Biochemist: The target is a DUF7344 domain-containing protein from Haladaptatus, possibly just one domain of it, and the binder is an antibody Fv.

Target: MFEILAEPRRRFVLSHLHERSKPIAIADLIREISADQHELAKNEVPEGMLKQETITFHHCHLPKLEGANLVTINADRNTVMATETLQSIEQFLAIAAEIEQ

Starting Fv: VH: EVQLQESGPSLVKPSQTLSLTCSVTGDSKSNLYLSWIRKFPGNKLEYMGYIDSKGKTDYHPSLKSRISITRDTSKNQYYLQLNSVTTEDTATYYCASDGDDVWGAGTTVTVSS VL: DIVLTQSPATLSVTPGDSVSLSCRASQSVSSSLHWYQQKSHESPRLLIKYADTRLSGIPSRFSGSGSGTDFTLSINSVETEDFGMYFCQQDRRKQDTFGGGTKLEIK

Folding the sequences together gives this model.
Amino acid sequence: MFEILAEPRRRFVLSHLHERSKPIAIADLIREISADQHELAKNEVPEGMLKQETITFHHCHLPKLEGANLVTINADRNTVMATETLQSIEQFLAIAAEIEQ
Amino acid sequence: EVQLQESGPSLVKPSQTLSLTCSVTGDSKSNLYLSWIRKFPGNKLEYMGYIDSKGKTDYHPSLKSRISITRDTSKNQYYLQLNSVTTEDTATYYCASDGDDVWGAGTTVTVSS
Amino acid sequence: DIVLTQSPATLSVTPGDSVSLSCRASQSVSSSLHWYQQKSHESPRLLIKYADTRLSGIPSRFSGSGSGTDFTLSINSVETEDFGMYFCQQDRRKQDTFGGGTKLEIK
């Protein structure tokens, strides 16, 4: 669990999916995260960067999140959504952050 | 590409149950995240509820006591039941597949004596 | 629930005019705001997702902007095929909600 959360890109995935009621296209999610991580407007994300992030997400980040039961991937629809486990983790982290403030 | 088509009666009497079917065609290899939405006279849209790819449902709180969303995976069909209808349930009903960005054509249901 | 308020309710224009449609959320939806077009007797058609991402096949005269609570759909040089209803939708938080719509009509 803590290894999963050590990576900023995986934390961005979890933040984007938290409390979302619907699946999101993986390509849309990667674009949102790439823009956020690099503090760019979505239309300013370079194509080369987006291609590299897509490879890393499909081969590393999404498999690790799915293996930890934090997301569900629908390969036929190329979509991803949060599991109930993700909601429990985000609530715990939010409570811990409030206590430490 | 996934295609959706709603079907069912166009006229339902008050106090009866409204039953609609959403038929899925095209290249669908897994269960959809399928939502039902309705559009009232006057162009107000209301999100009614969904059934997810694992069969879990969630309903708008105002409808929870009288709505049911189900599916038949062997027929690739999704169903809406709305019990105890009134004239306020007169609307055009749509099914939509979230993540695929696809809506059905809609079916208009009038609730009248 | 998050309330989406669209303004104006009706927008009367001549083809060739440029217009902006507003959607204001009662609390932040970040970028999870989507724009639909619905013409008479047709199903809703997704134009813009995630505030500013135009779907494939949507004419470039349509554009979206905004984040948080204030969102705009712009149509540069309205064409006769553009008349109809426009509504915004959020899916950041349950329950998913729709705006009341803006009717774009010929003057």

Where is the site?

Structural biologist: It spans the target's S15 to E32, A41 to N43, and N74 to M81. All structures and outcomes here are computed, not measured. Binder residues carry HC or LC for heavy or light chain, numbered sequentially along each; unprefixed residues are the target's.

Biochemist: The first candidate combines HC L32V, LC T53G and LC Q89Y. The original residues rest on R77, graze K42 and graze K22, respectively. Is it predicted to bind less or more avidly than the parent sequence, our best so far?

Structural biologist: Less avidly. No reliable binding pose emerges, so contacts cannot explain why.

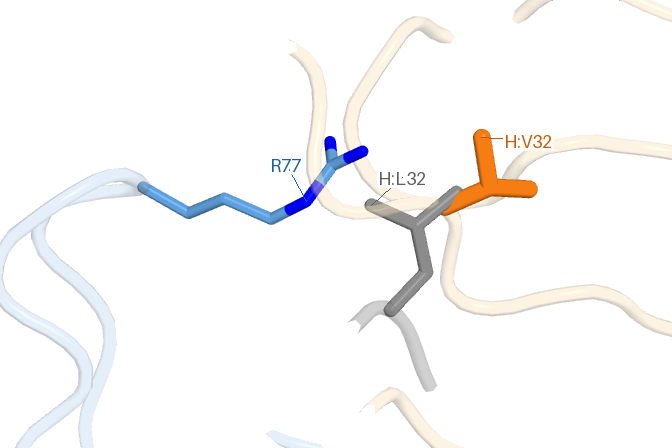
HC L32V near target R77, with the old side chain gray, the new one orange and target residues blue. Dashes in these pictures mark polar contacts in a single prediction; the text follows the consensus of the predictions, so the two can differ.

Biochemist: LC S32 and LC D91 engage R20, while LC Y50 lies against I24 and D28. Can LC S32D, Y50A and D91S be regarded as beneficial?

Structural biologist: No, they are predicted to be detrimental. The pose is uncertain, though losing the ring may cost packing.

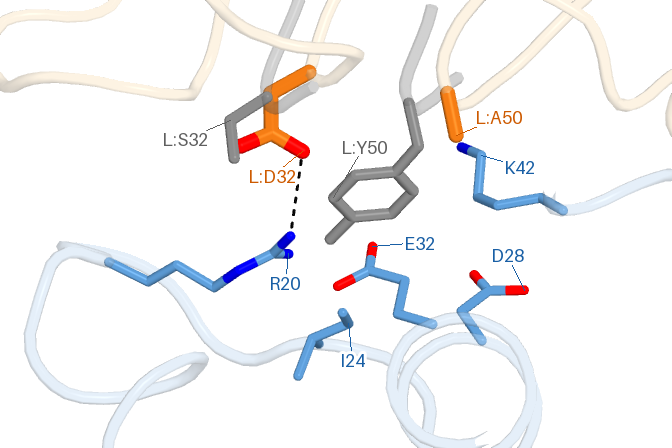
LC Y50A and S32D with target R20, I24, D28, E32 and K42.

Biochemist: HC D100 pairs with R77, LC S31 hydrogen-bonds to E32, and LC D52 pairs with K42. Is binding preserved with HC D100E, LC S31G and LC D52V?

Structural biologist: No, predicted binding is reduced. Without a dependable pose, I can only suspect lost polar contacts.

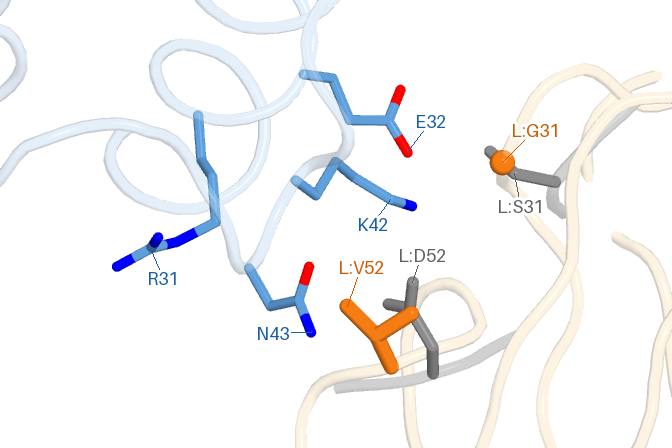
LC D52V and S31G with target R31, E32, K42 and N43.

Biochemist: HC K56 and HC D100 form salt bridges with E84 and R77, and LC R92 bonds to the H16 backbone. Do HC K56T, HC D100S and LC R92Q bind less or more avidly?

Structural biologist: Far less avidly, by prediction. The pose is unresolved, but removing those charges could undermine it.

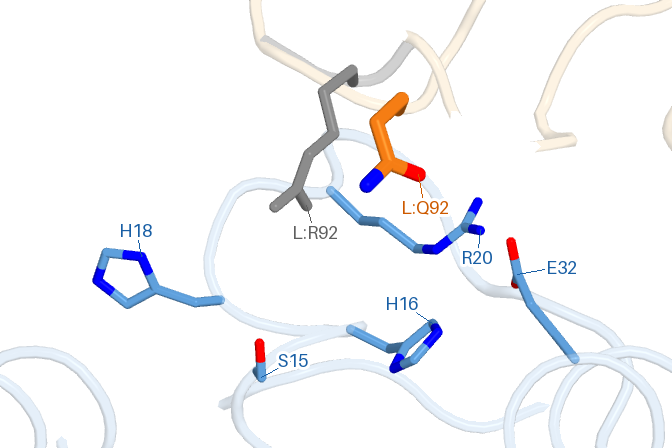
LC R92Q with target S15, H16, H18, R20 and E32.

Biochemist: HC G99 brushes T79, while LC D91 and LC R93 pair with R20 and E19. Are HC G99N, LC D91Q and LC R93N beneficial?

Structural biologist: No, they are predicted to be strongly detrimental. No trustworthy pose forms, perhaps because amides cannot replace those salt bridges.

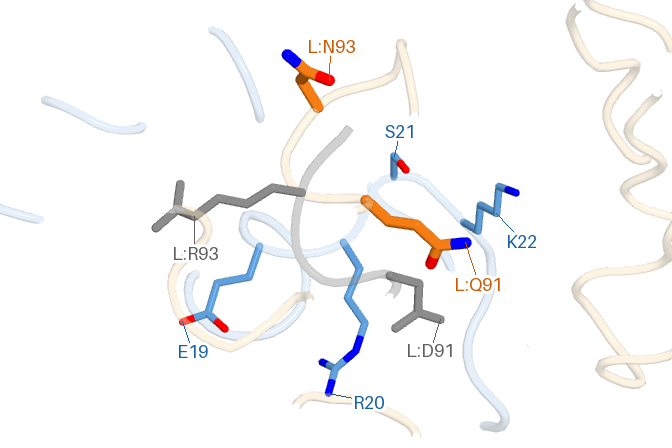
LC D91Q and R93N with target E19, R20, S21 and K22.

Biochemist: HC Y33 covers S21, K22, P23 and M81, and LC T53 grazes K42. Is binding preserved with HC Y33H and LC T53V?

Structural biologist: Preserved and improved in the prediction, so this becomes the parent sequence. The histidine keeps tyrosine's hydrogen bond to the S21 backbone and most of its packing. The valine settles against K42, whose long hydrocarbon stem may suit it.

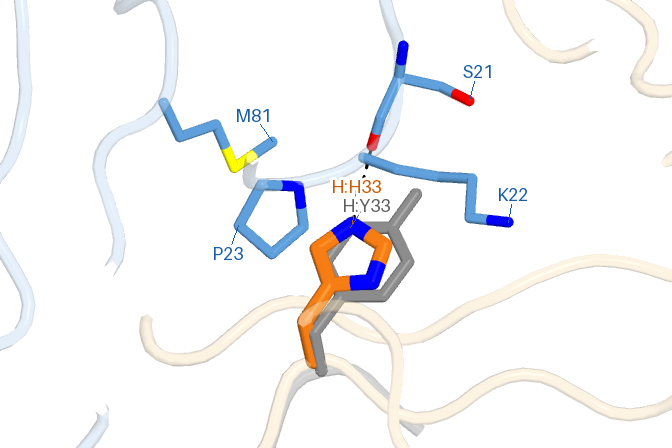
HC Y33H with target S21, K22, P23 and M81.

Biochemist: HC H33 now holds that patch, HC G99 skims P23, A25 and T79, and LC S32 bonds to R20. Do HC H33W, HC G99V and LC S32D bind less or more avidly?

Structural biologist: More avidly, as modelled, and all carry forward. Tryptophan gives up the hydrogen bond but spreads across S21, K22, P23 and M81; valine meets P23 and T79. Both plausibly bury more nonpolar surface. The aspartate takes over the R20 salt bridge from LC D91, despite nearby E32. LC S32D also appeared in a weaker candidate, so context seems to matter.

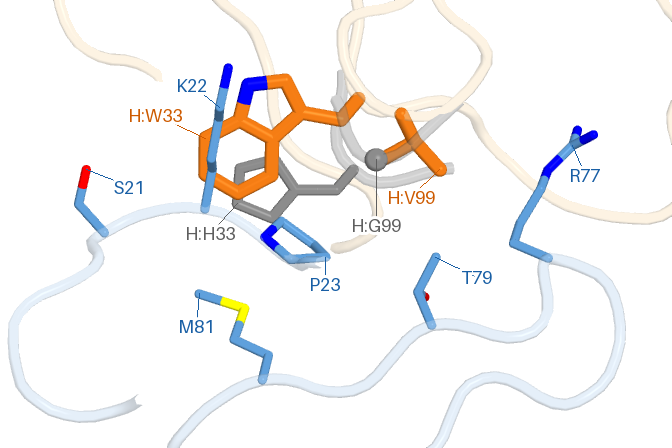
HC H33W and G99V with target S21, K22, P23, R77, T79 and M81.

Biochemist: HC K29 lightly contacts D76 and R77, HC D98 grazes K22, and LC D32 pairs with R20. Are HC K29Y, HC D98P and LC D32S beneficial?

Structural biologist: No, the prediction is detrimental. Tyrosine finds no lasting partner, proline only skims K22, and serine hydrogen-bonds to R20. LC D91 regains its salt bridge, so the cost might instead come from proline constraining CDR-H3.

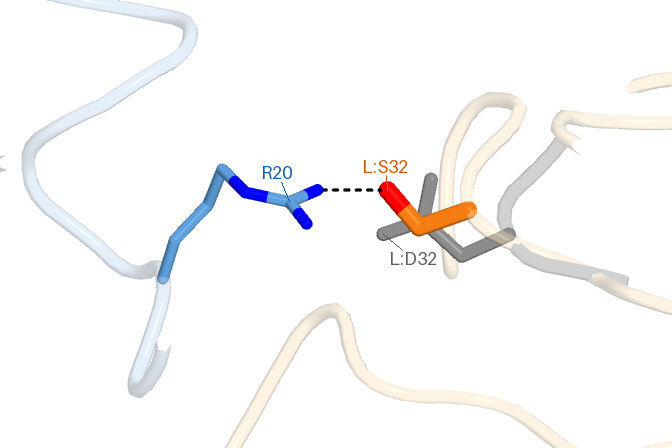
LC D32S beside target R20.

Biochemist: HC D98 and LC D91 graze K22, while LC D52 contacts K42 and N43. Is binding preserved with HC D98S, LC D52S and LC D91E?

Structural biologist: Yes, predicted binding is essentially preserved; the parent sequence stays. HC S98 loses contact and LC E91 stays marginal. LC S52 bonds to N43 through its backbone, without the K42 salt bridge, suggesting that bridge is dispensable here.

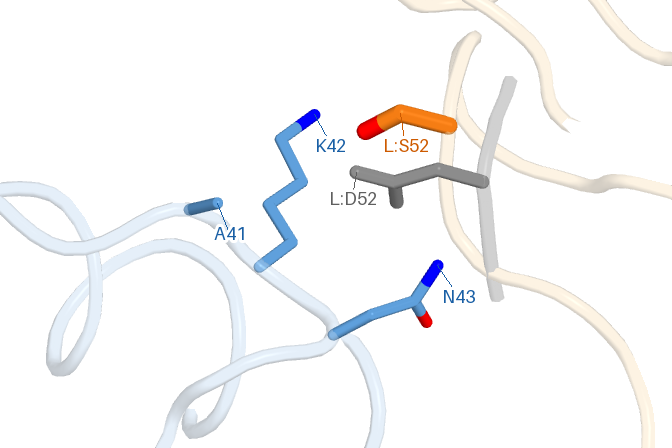
LC D52S with target A41, K42 and N43.

Biochemist: HC K56 pairs with E84, HC D98 hardly reaches K22, and HC D101 has no stable target contact. Do HC K56N, D98E and D101F bind less or more avidly?

Structural biologist: More avidly, the prediction says, making this the parent sequence. Glutamate lies against K22 and forms a salt bridge, probably thanks to its extra methylene. Neither other new residue holds the target, though any of the replacements could contribute.

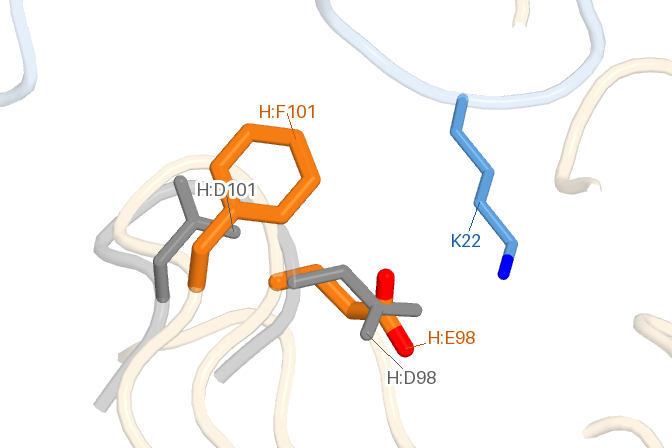
HC D98E and D101F with target K22.

Biochemist: HC K29 and HC L32 graze R77, and LC D96 pairs with K22. Are HC K29R, HC L32F and LC D96S beneficial?

Structural biologist: No, they are predicted to be inconsequential, and are not kept. Arginine bonds to the D76 backbone but approaches positively charged R77, which phenylalanine also contacts. Serine loses the K22 salt bridge. Gains and losses may cancel.

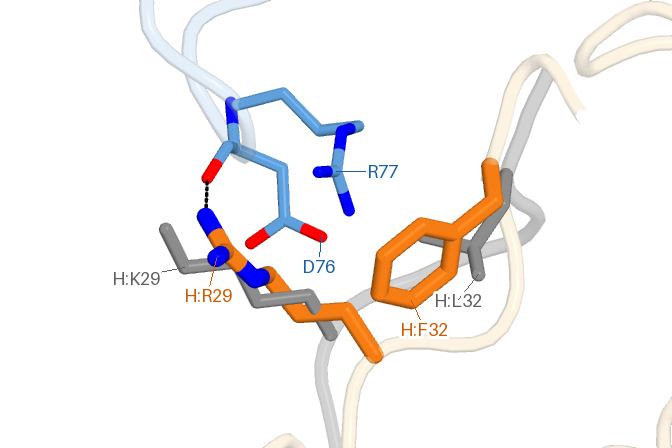
HC K29R and L32F with target D76 and R77.

Biochemist: HC D100, LC D32 and LC D96 pair with R77, R20 and K22, respectively. Is binding preserved with HC D100S, LC D32N and LC D96F?

Structural biologist: No, it's reduced in the model. All those salt bridges disappear. Phenylalanine rests against S21 and K22, but packing apparently cannot replace so much charge pairing.

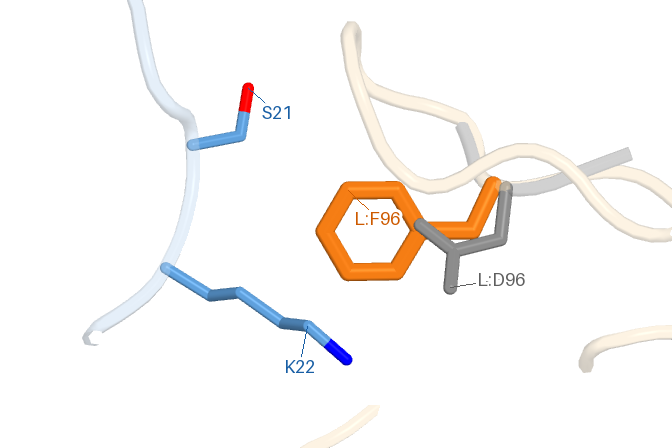
LC D96F with target S21 and K22.

Biochemist: LC K49 pairs with D28, LC Y50 covers I24 and D28, and LC R92 bonds to the H18 backbone. Do LC K49A, Y50W and R92L bind less or more avidly?

Structural biologist: Less avidly, by prediction. Tryptophan adds contact with R20 and a hydrogen bond to D28, and leucine meets E19 and R20. But alanine abandons D28, and leucine's side chain cannot donate hydrogen bonds, which may outweigh the packing.

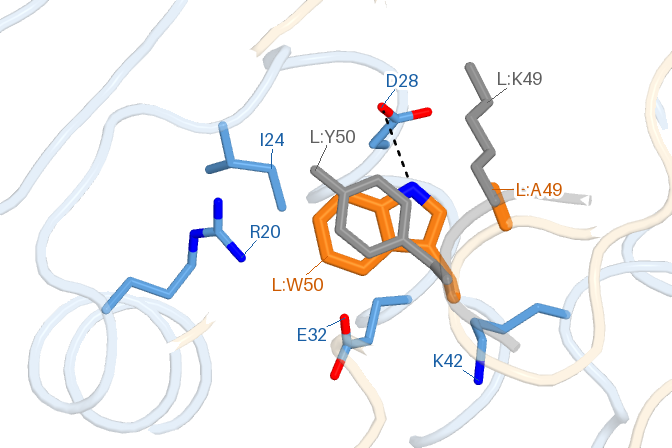
LC Y50W and K49A with target R20, I24, D28, E32 and K42.

Biochemist: HC S53 brushes N74; HC T57 and LC L55 make no persistent contact. Are HC S53D, HC T57A and LC L55I beneficial?

Structural biologist: Yes, they are predicted to be beneficial and join the parent sequence. Aspartate still only brushes N74 and the others stay off the target, so contacts do not explain the gain.

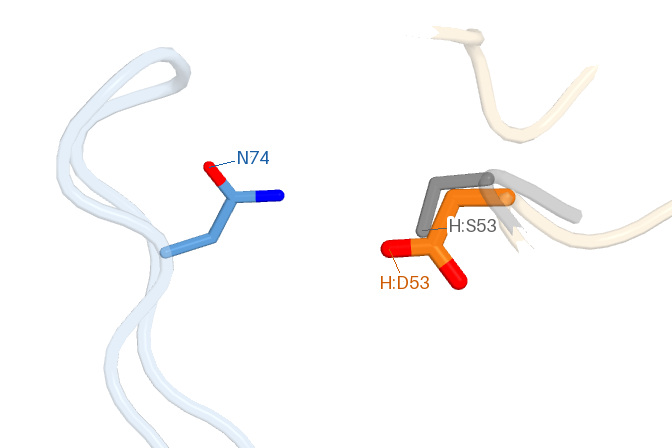
HC S53D beside target N74.

Biochemist: HC E98 pairs with K22, LC D91 grazes R20, and LC R92 bonds to the backbone of S15, H16 and H18. Is binding preserved with HC E98Y, LC D91G and LC R92W?

Structural biologist: No, predicted binding is reduced. Tyrosine touches K22 without a salt bridge, glycine only skims K22, and tryptophan lies against E19 and R20. The rings seem poor substitutes for the lost polar contacts.

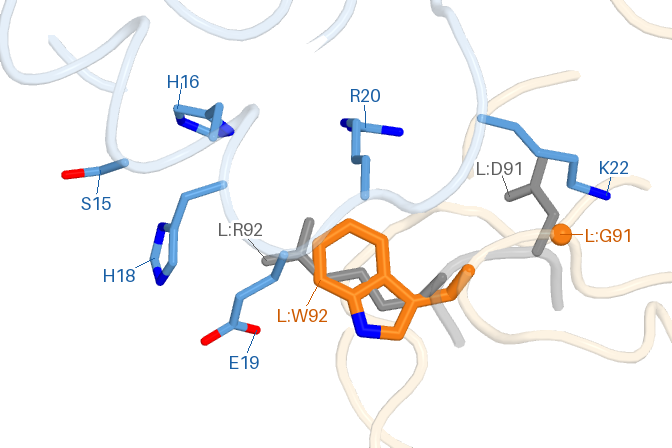
LC R92W and D91G with target S15, H16, H18, E19, R20 and K22.

Biochemist: HC S97 grazes R77, LC D52 pairs with K42, and LC K94 rests on S21. Do HC S97E, LC D52Q and LC K94N bind less or more avidly?

Structural biologist: About equally avidly, as computed, so the parent sequence stands. Glutamate gains a salt bridge to R77, glutamine loses the one to K42, and asparagine hydrogen-bonds to S21, possibly an even trade.

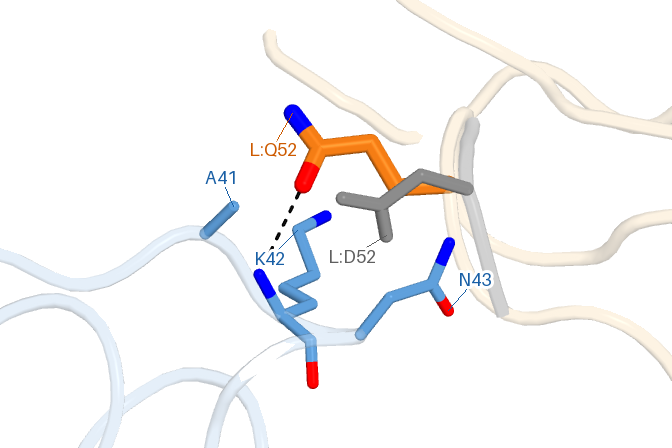
LC D52Q with target A41, K42 and N43.

Biochemist: HC S30 skims N74, D76 and R77, LC Y50 covers I24 and D28, and LC D52 holds K42 and N43. Are HC S30A, LC Y50W and LC D52E beneficial?

Structural biologist: No, the prediction is inconsequential. Alanine meets R77, tryptophan reaches R20 and bonds to D28, and glutamate touches K42 without a salt bridge. Either ring appears acceptable at LC 50.

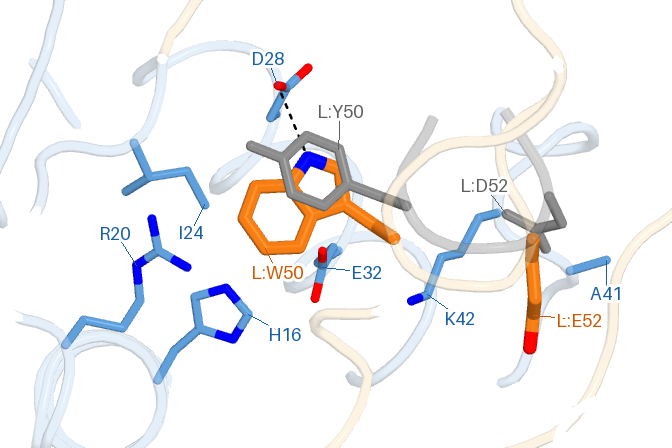
LC Y50W and D52E with target H16, R20, I24, D28, E32, A41 and K42.

Biochemist: Which design is best overall?

Structural biologist: The one carrying HC Y33W, S53D, K56N, T57A, D98E, G99V and D101F with LC S32D, T53V and L55I. It is predicted to bind far better than the start, with a confidently modelled interface.

Final Fv: VH: EVQLQESGPSLVKPSQTLSLTCSVTGDSKSNLWLSWIRKFPGNKLEYMGYIDDKGNADYHPSLKSRISITRDTSKNQYYLQLNSVTTEDTATYYCASEVDFVWGAGTTVTVSS VL: DIVLTQSPATLSVTPGDSVSLSCRASQSVSSDLHWYQQKSHESPRLLIKYADVRISGIPSRFSGSGSGTDFTLSINSVETEDFGMYFCQQDRRKQDTFGGGTKLEIK

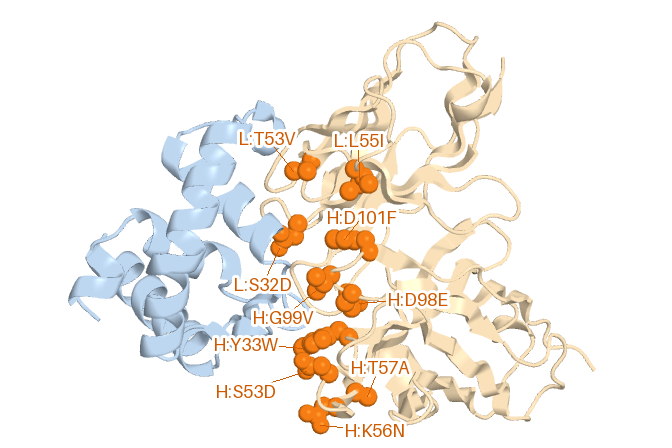
The final complex, with the target pale blue, the binder pale orange and side chains that differ from the start as orange spheres.

Biochemist: What does this target want from a binder?

Structural biologist: The predictions favor nonpolar packing surrounded by complementary charges, although the replacements came in groups, so individual roles are inferred. HC W33 and HC V99 cover the patch around P23, T79 and M81, an aromatic at LC 50 covers I24 and D28, and LC V53 meets R31 and K42.

Acids suit the target's basic residues: HC E98 and LC D96 for K22, HC D100 for R77, and LC D32 for R20. LC K49 and LC R93 answer D28 and E19, while LC R92 bonds to the backbone around H16. LC 52 tolerates several polar side chains. The predictions argue against stripping several charge pairs at once, shrinking the LC 50 ring to alanine, or replacing HC D100 or LC R92, since every candidate that did so fared worse.